Substitutions in a minibinder against XisI

The target was the XisI protein from Cyanobacteriota.

Target sequence: MDKLEHYRSCIQTLLEKYSEFQHRNEDVENQLFLDSIRDHYQLMRVGWKGLQRVYYTVLHFDIKDEKIWLQHNTTDIDVGQELIEMGIPQEDIVLGLHPPYKRPYTGYGVA

Starting binder sequence: QPIFLDPSDPADVRRLLRRDARWFLRQYRANGLPNFTPAQARRDAYEELEAMIGGNPESRRALEAVQ

Predicted structure:
């Protein structure tokens, strides 16, 4: 399997797993946005909790320059570690929320 | 079961801040900053949360409420 096809498969597997998480007592949907042509992958929560609008990104990955970019994570899960456990080299995972000058101190890729 | 944290909810933002501060403290100390402090880690966690929230006014108010 091509390296990038492997990375795409890992991201999709991880996002599909978390999209199955049920939230009780809410009219809220887990929506998957999987664009394997441009390599943008998102899981969102969309809906209503009573009169309160629920509308936020749960996880966002990109593949860019042959690396996985973690752009957003509002879960309690260390998804970088999960990707490593799926066989992705840590140096190929970039924490996209970190500005470049902070990335050397994360142990992840610097891009 | 994973927990999803809503960045417009102050209690969830407090959890995100705590999560990130603990993570930064551990990672930075292990990767070249052995004297990195809990106060510095919380400041860096706050900055990352602010960047992650972007221009969303509800989330920004939630972040300011936990200072």
């Amino acid at each position: 399997m091509d390296k990038l096809e492997h990375y795409r498969s890992c991201i999709q597997t991880l996002l599909e797993k978390y999209s199955e998480f049920q939230h009780r007592n809410e009219d809220v949907e887990n929506q998957l946005f999987l664009d394997s042509i441009r390599d943008h992958y998102q899981l969102m929560r969309v809906g209503w909790k009573g009169l309160q609008r629920v509308y936020y990104t749960v996880l966002h990955f990109d593949i860019k320059d042959e690396k996985i970019w973690l752009q957003h994570n509002t879960t309690d899960i260390d998804v970088g570690q999960e990707l490593i456990e799926m066989g992705i080299p840590q140096e190929d995972i970039v924490l996209g929320l970190h500005p470049p000058y902070k990335r050397p101190y994360t142990g992840y890729g610097v891009a | 079961q994973p927990i999803f944290l809503d960045p417009s909810d102050p209690a969830d933002v407090r959890r995100l801040l705590r999560r990130d501060a603990r993570w930064f403290l551990r990672q930075y100390r292990a990767n070249g900053l052995p004297n990195f402090t809990p106060a510095q880690a919380r400041r860096d966690a706050y900055e990352e949360l602010e960047a992650m929230i972007g221009g969303n006014p509800e989330s920004r108010r939630a972040l300011e409420a936990v200072q």

All structures and changes in binding were predicted by computation, and none was checked by measurement.

Round 1. S8N replaced a binder loop serine that had no stable contact with the target. Binding was predicted to hold, and the starting design remained the parent sequence. The asparagine only grazed target Y55, probably too lightly to matter. Elsewhere, the hydrogen bond from binder Y28 to target H98 disappeared at no evident cost.

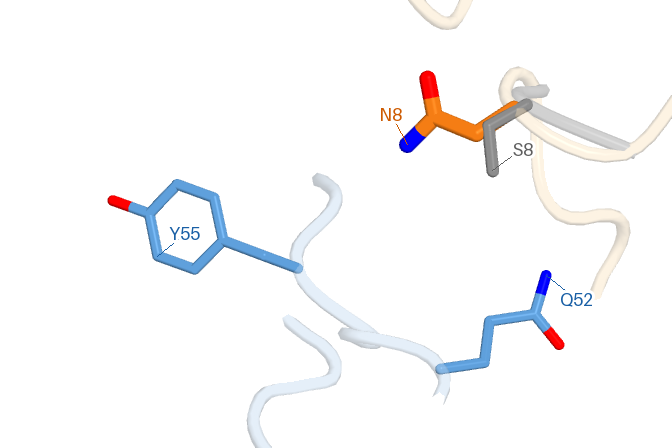
S8N near target Q52 and Y55, with the old side chain in gray, the new one in orange and target residues in blue. Throughout, dashed lines are the polar contacts of just the one model drawn; the text follows the consensus of the predictions, so the two can differ.

Round 2. L5V shortened a binder loop residue whose backbone was hydrogen-bonded to target T74. According to the model, this probably did not alter affinity, and the parent sequence was kept. Valine preserved the bond between the backbones and rested against target T74 and T75. A main-chain interaction would be expected to tolerate such a change of side chain.

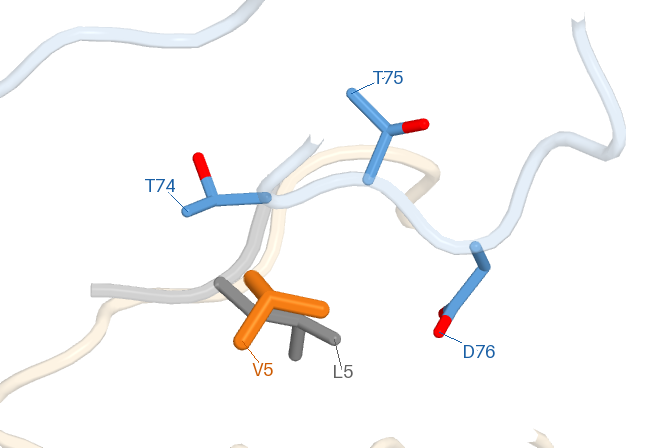
L5V with target T74, T75 and D76.

Round 3. L33I changed a binder loop leucine that lay against target Y105. Predicted binding was level with the parent sequence, so leucine stayed. Isoleucine met the same tyrosine, which suggested that either branched hydrocarbon could cover the ring.

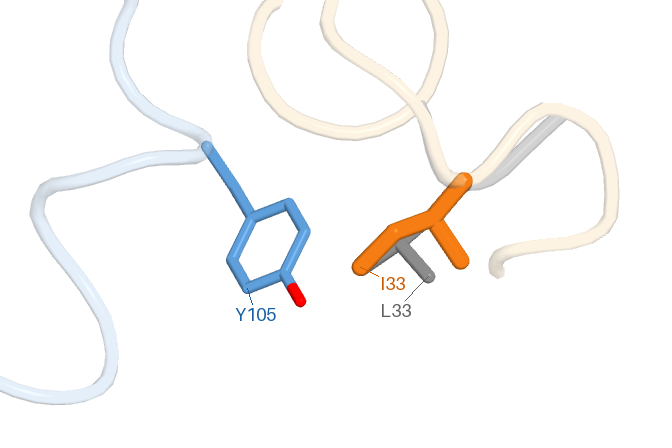
L33I beside target Y105.

Round 4. D44E lengthened an acidic residue in binder helix 2 that formed a salt bridge with target K102. The mutant was expected to bind much as the parent sequence did and was not adopted. Glutamate retained the bridge, the flexible lysine presumably accommodating the extra methylene group.

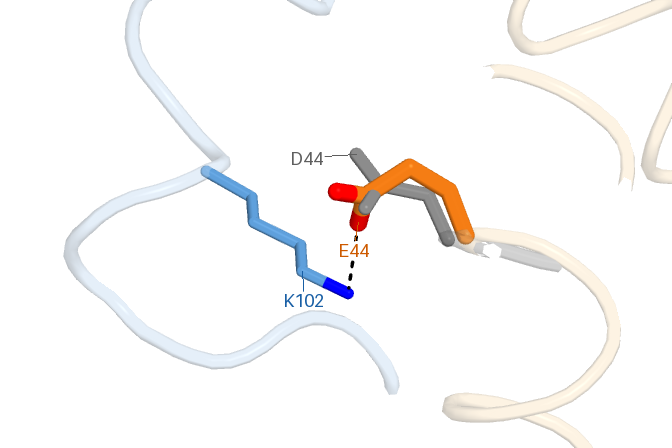
D44E beside target K102.

Round 5. L33F+M52A altered the binder leucine on target Y105 and a helix 2 methionine that touched target H72, T74 and L97. Introducing the pair gave looser predicted binding, and it was discarded. Phenylalanine still reached Y105, whereas alanine made no lasting contact. Loss of the methionine's packing was a plausible cause, although neither substitution was tested alone.

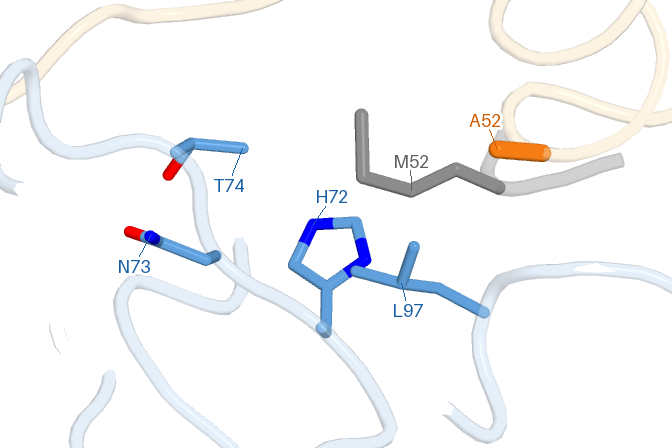
M52A with target H72, N73, T74 and L97.

Round 6. F24A+L33P replaced a binder helix 1 ring that contacted target H98, along with the leucine on target Y105. Modelled association was on par with the parent sequence, which was retained. Neither new residue held a steady contact. However, binder N31 gained a hydrogen bond to the Y105 backbone and binder E48 settled against target P99 and K102, possibly offsetting the losses.

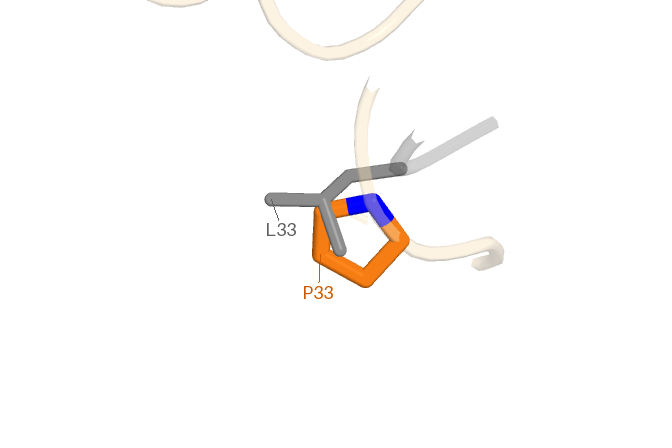
L33P, with the old binder overlaid on the new pose and no target residue near enough to draw.

Round 7. F4L exchanged a binder loop phenylalanine nestled among target Y18, R45, V58 and T75. The predicted consequence was little change in binding, and phenylalanine stayed. Leucine only brushed those residues, and binder I3 lost its bond to the target D76 backbone. New contacts from binder L5 and R19 to D76, and from the L5 backbone to target Y56, may have compensated.

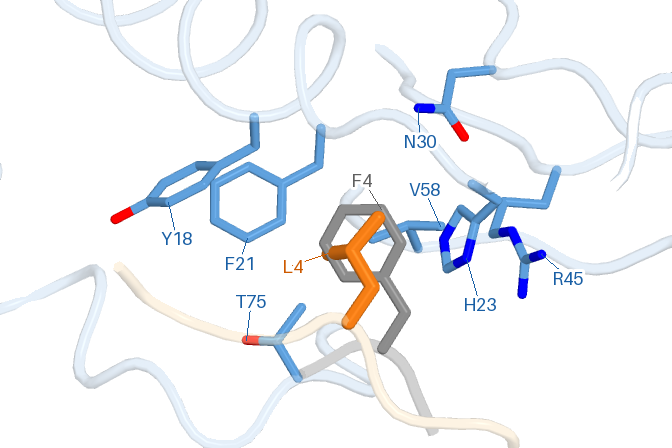
F4L among target Y18, F21, H23, N30, R45, V58 and T75.

Round 8. Q27S+N31M changed a binder helix 1 glutamine that lightly touched target Y105 and T106, and a loop asparagine resting on Y105. By the model's estimate, the pair probably lowered affinity, and it was dropped. Serine skimmed Y105 and methionine lay against it, while binder W23 lost target Y108 and binder F24 moved from target H98 to K102. Disturbed aromatic packing may have contributed, but the effect could not be assigned to either substitution.

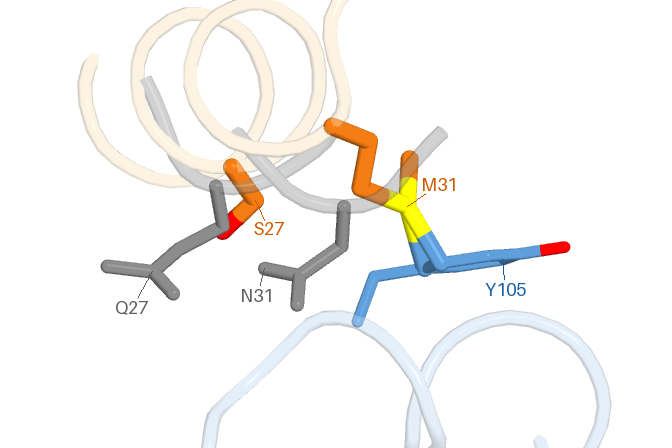
Q27S+N31M near target Y105, with the old binder overlaid on the new pose.

Round 9. F24Y+Y28W enlarged two rings in binder helix 1: F24 touched target H98, while Y28 hydrogen-bonded to H98 and leaned on target Y105. The calculation placed the variant below the parent sequence, which stood. Both new rings met target K102, and tryptophan kept Y105. Binder W23, L33 and E48 lost contact with target Y108, Y105 and L97, respectively, suggesting that the added bulk displaced neighboring side chains.

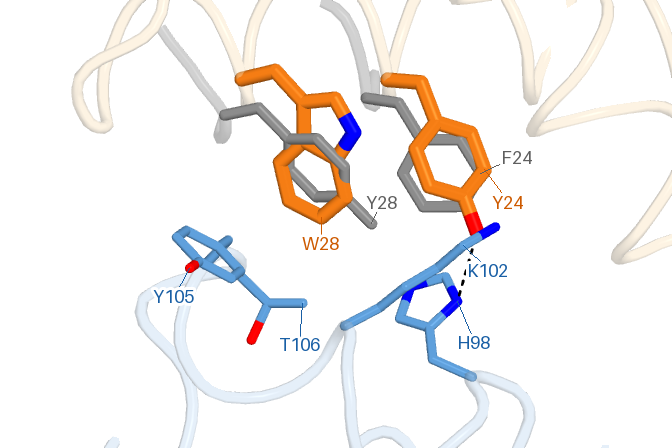
F24Y+Y28W with target H98, K102, Y105 and T106.

Round 10. E48D shortened a glutamate in binder helix 2 that lay against target L97 and hydrogen-bonded to target H98. The mutant was expected to bind more tightly and became the parent sequence. Aspartate kept the H98 bond and added a salt bridge to target K102, while binder W23 gained a hydrogen bond to target D78. The shorter side chain apparently placed its carboxylate where it could engage both histidine and lysine.

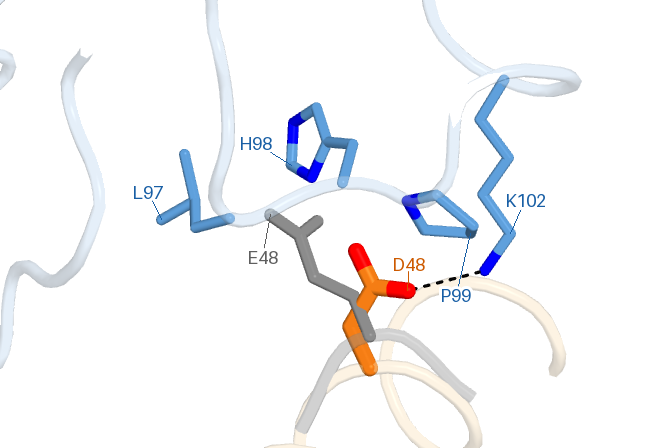
E48D with target L97, H98, P99 and K102.

Round 11. Y28F+D44A removed two polar groups from the binder. In the parent sequence, Y28 touched target Y105 and hydrogen-bonded to the target K102 backbone, while D44 formed a salt bridge with that lysine. Introducing both gave tighter predicted binding, and both were carried forward. Phenylalanine lay against K102 and Y105, alanine kept a backbone hydrogen bond to K102, and binder D48 gained packing against target H98 and P99. With D48 already pairing with the lysine, the acid at position 44 may have been dispensable, and burying fewer polar groups may have helped. The two contributions were not separated.

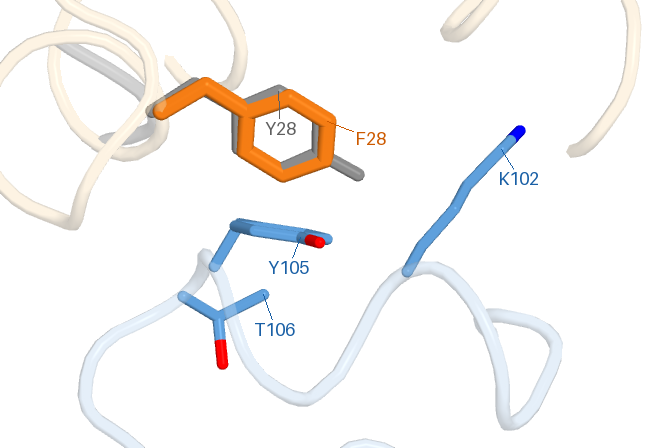
Y28F with target K102, Y105 and T106.

Round 12. Q27R put a long cationic side chain in place of the binder glutamine, which now hydrogen-bonded to the backbone of target T106. Computed association was disfavored relative to the parent sequence, so glutamine stayed. Arginine kept the bond and added packing on T106, but binder W23 and D48 both lost packing against target H98. Those losses may have outweighed the local gain.

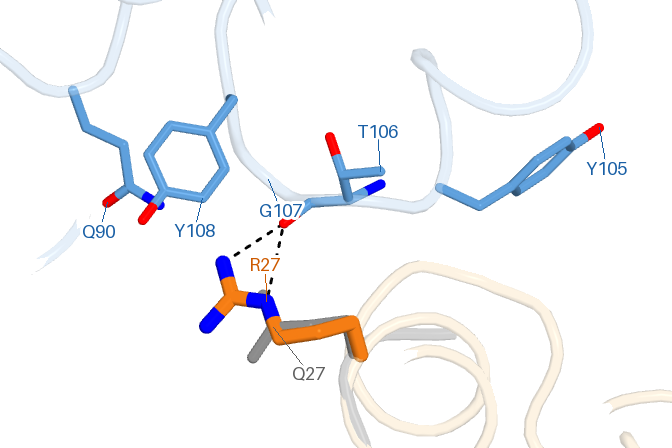
Q27R with target Q90, Y105, T106, G107 and Y108.

Round 13. L33P, this time alone, replaced the binder leucine beside target Y105. Binding was predicted to worsen, and the substitution was not kept. Proline still touched Y105, but binder Q27 lost its hydrogen bond to target T106. Proline's restricted backbone may have shifted the loop, though any such cost depended on context, since it had been tolerated alongside F24A in the starting design.

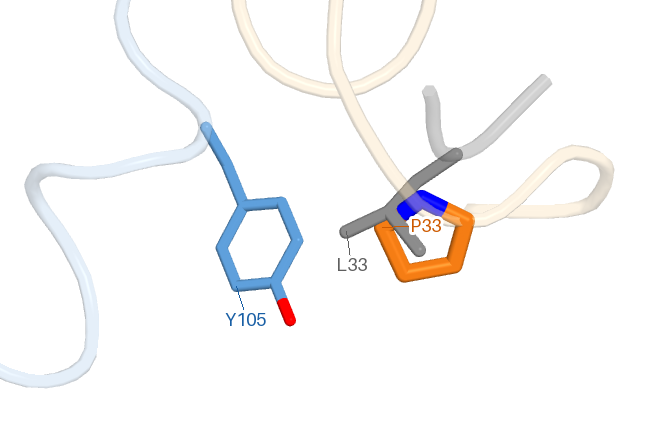
L33P beside target Y105.

Round 14. D48L substituted a hydrocarbon for the binder aspartate that hydrogen-bonded to target H98, touched P99 and paired with K102. The model indicated a large drop in affinity, and aspartate was retained. Leucine contacted only target L97. It could supply neither the hydrogen bond nor the salt bridge, which probably explained why it suited this polar site so poorly.

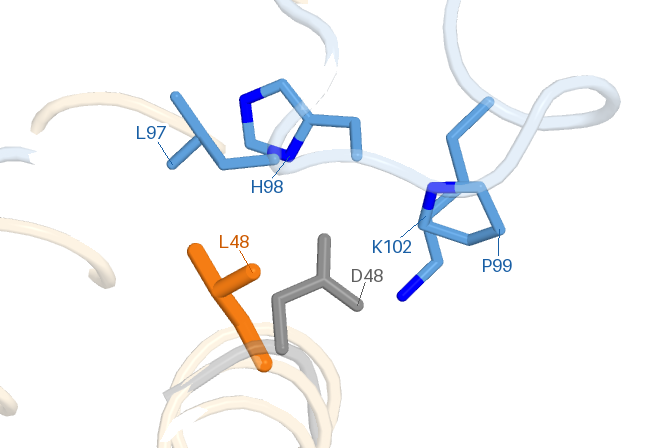
D48L with target L97, H98, P99 and K102.

Round 15. L5Y placed a ring at the binder position that bonded to the target T74 backbone and touched target T75 and D76. The prediction put it level with the parent sequence, which was unchanged. Tyrosine preserved these interactions and added packing against T74. As with valine, the backbone bond seemed to matter more than side-chain size.

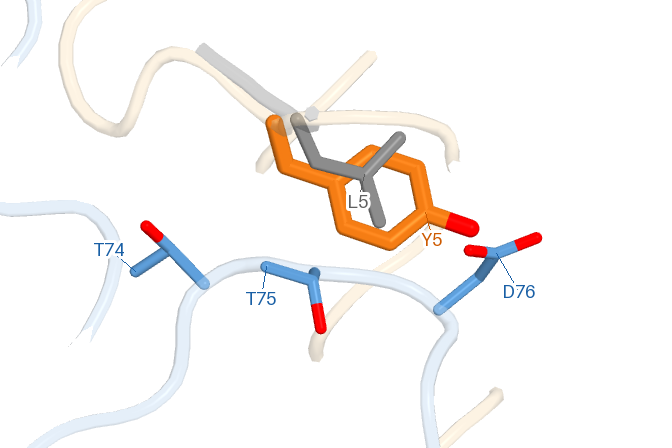
L5Y with target T74, T75 and D76.

Round 16. M52Y replaced the binder methionine, which at this stage rested against target H72. The mutant was expected to bind less tightly than the parent sequence and was set aside. Tyrosine kept the contact and added a hydrogen bond to H72, but binder D48, a helical turn away, lost packing against target H98 and P99. The rigid ring may have fitted less easily than flexible methionine.

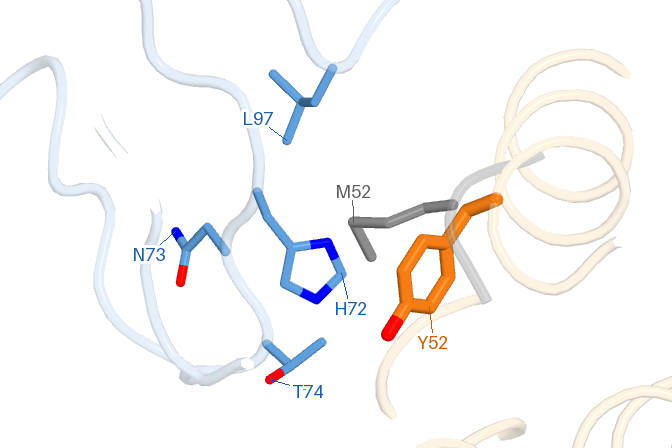
M52Y with target H72, N73, T74 and L97.

Round 17. P7K+Q27V changed a binder loop proline lying on target Y56 and the glutamine bonded to the target T106 backbone. Together they gave much looser predicted binding and were discarded. Lysine contacted target H72 and T74 instead of Y56, while valine touched T106 but could not replace the hydrogen bond. Either loss, or a more flexible loop, could have been responsible.

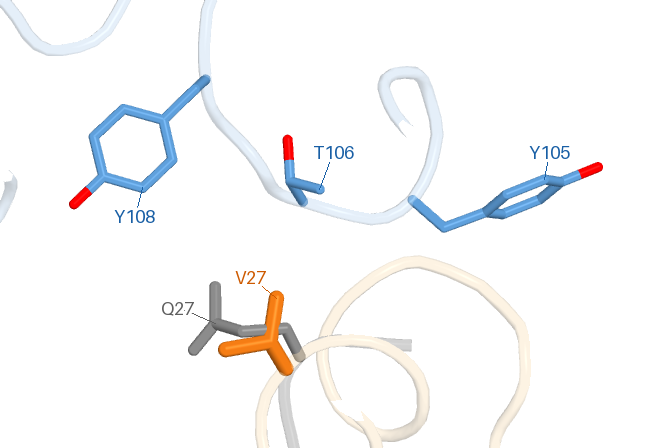
Q27V with target Y105, T106 and Y108.

Round 18. P7V+A44D replaced the same proline on target Y56 and the binder alanine whose backbone bonded to target K102. Modelled association was strongly disfavored, and the parent sequence stood. Valine met target T74 instead of Y56, binder L16 lost T74, and aspartate restored its salt bridge to K102. The resemblance to round 17 pointed toward the missing proline, although a penalty from placing another acid near binder E47 and D48 remained possible.

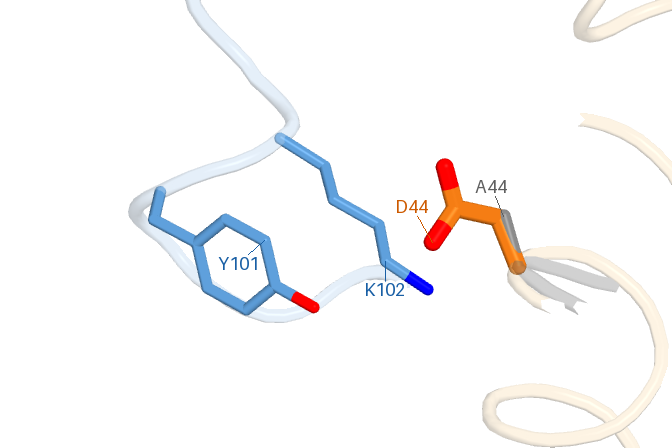
A44D with target Y101 and K102.

Round 19. P2S+W23F changed a binder loop proline that covered target Y18, F21 and I77, and a helix 1 tryptophan that hydrogen-bonded to target D78 and touched L95, H98, T106 and Y108. Binding was predicted to improve, and the pair was adopted. Serine only grazed target D76, while binder I3 took over the proline's hydrophobic patch. Phenylalanine kept L95, T106 and Y108 without the D78 bond. Isoleucine may have covered the patch better, or the smaller ring may have fitted more easily; neither substitution was isolated.

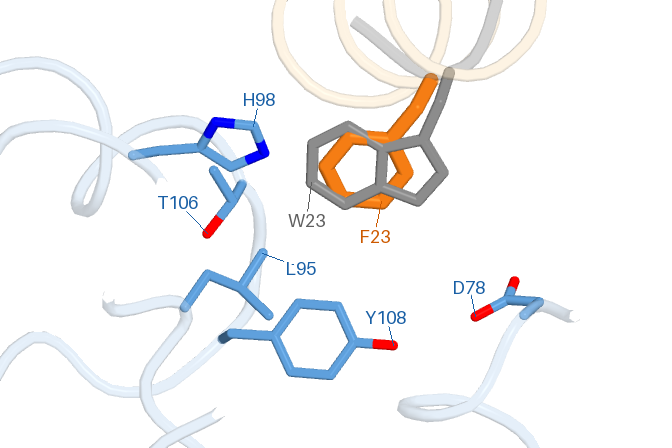
W23F with target D78, L95, H98, T106 and Y108.

The best design overall carried P2S+W23F+Y28F+D44A+E48D. Its predicted binding was far better than that of the starting design, and its interface was modelled with confidence.

Final binder sequence: QSIFLDPSDPADVRRLLRRDARFFLRQFRANGLPNFTPAQARRAAYEDLEAMIGGNPESRRALEAVQ

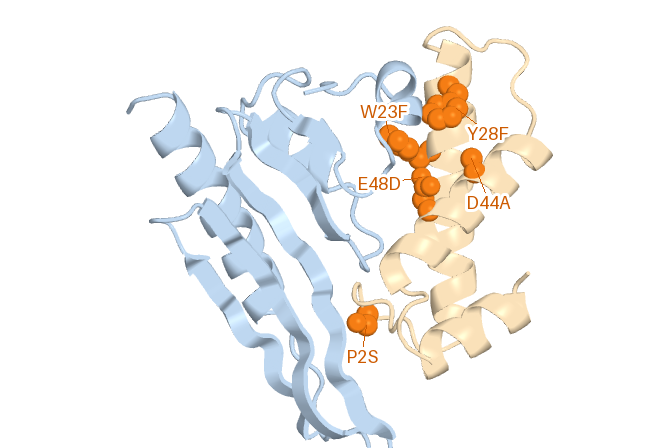
The whole final complex, with the target in pale blue, the binder in pale orange and side chains that differ from the start as orange spheres.

The predictions most clearly favored a short acid at binder position 48, engaging target H98 and K102. Aspartate outperformed glutamate, and leucine was far worse than aspartate. Nearby, they favored phenylalanine at binder position 23 against target L95, T106 and Y108, phenylalanine at 28 against target K102 and Y105, and alanine at 44, although each arrived as part of a pair. The preferred binder also kept glutamine at 27 for the target T106 backbone, a branched hydrophobic residue at 33 for target Y105, and methionine at 52 for target H72.

In the binder's N-terminal loop, the favored arrangement used backbone hydrogen bonds from positions 3 and 5 to target D76 and T74. Hydrophobic I3 covered target Y18, F21 and I77, F4 reached target R45 and V58, and P7 lay on target Y56. Position 4 tolerated leucine, and position 5 tolerated valine or tyrosine.

The predictions argued against removing the acid at binder position 48, enlarging the rings at 24 and 28 together, and introducing arginine at 27, tyrosine at 52 or, in the later background, proline at 33. Both variants lacking P7 fared far worse, though each carried another substitution. An added hydrogen bond or salt bridge did not by itself ensure better predicted binding, particularly when packing around target H98 and P99 was lost.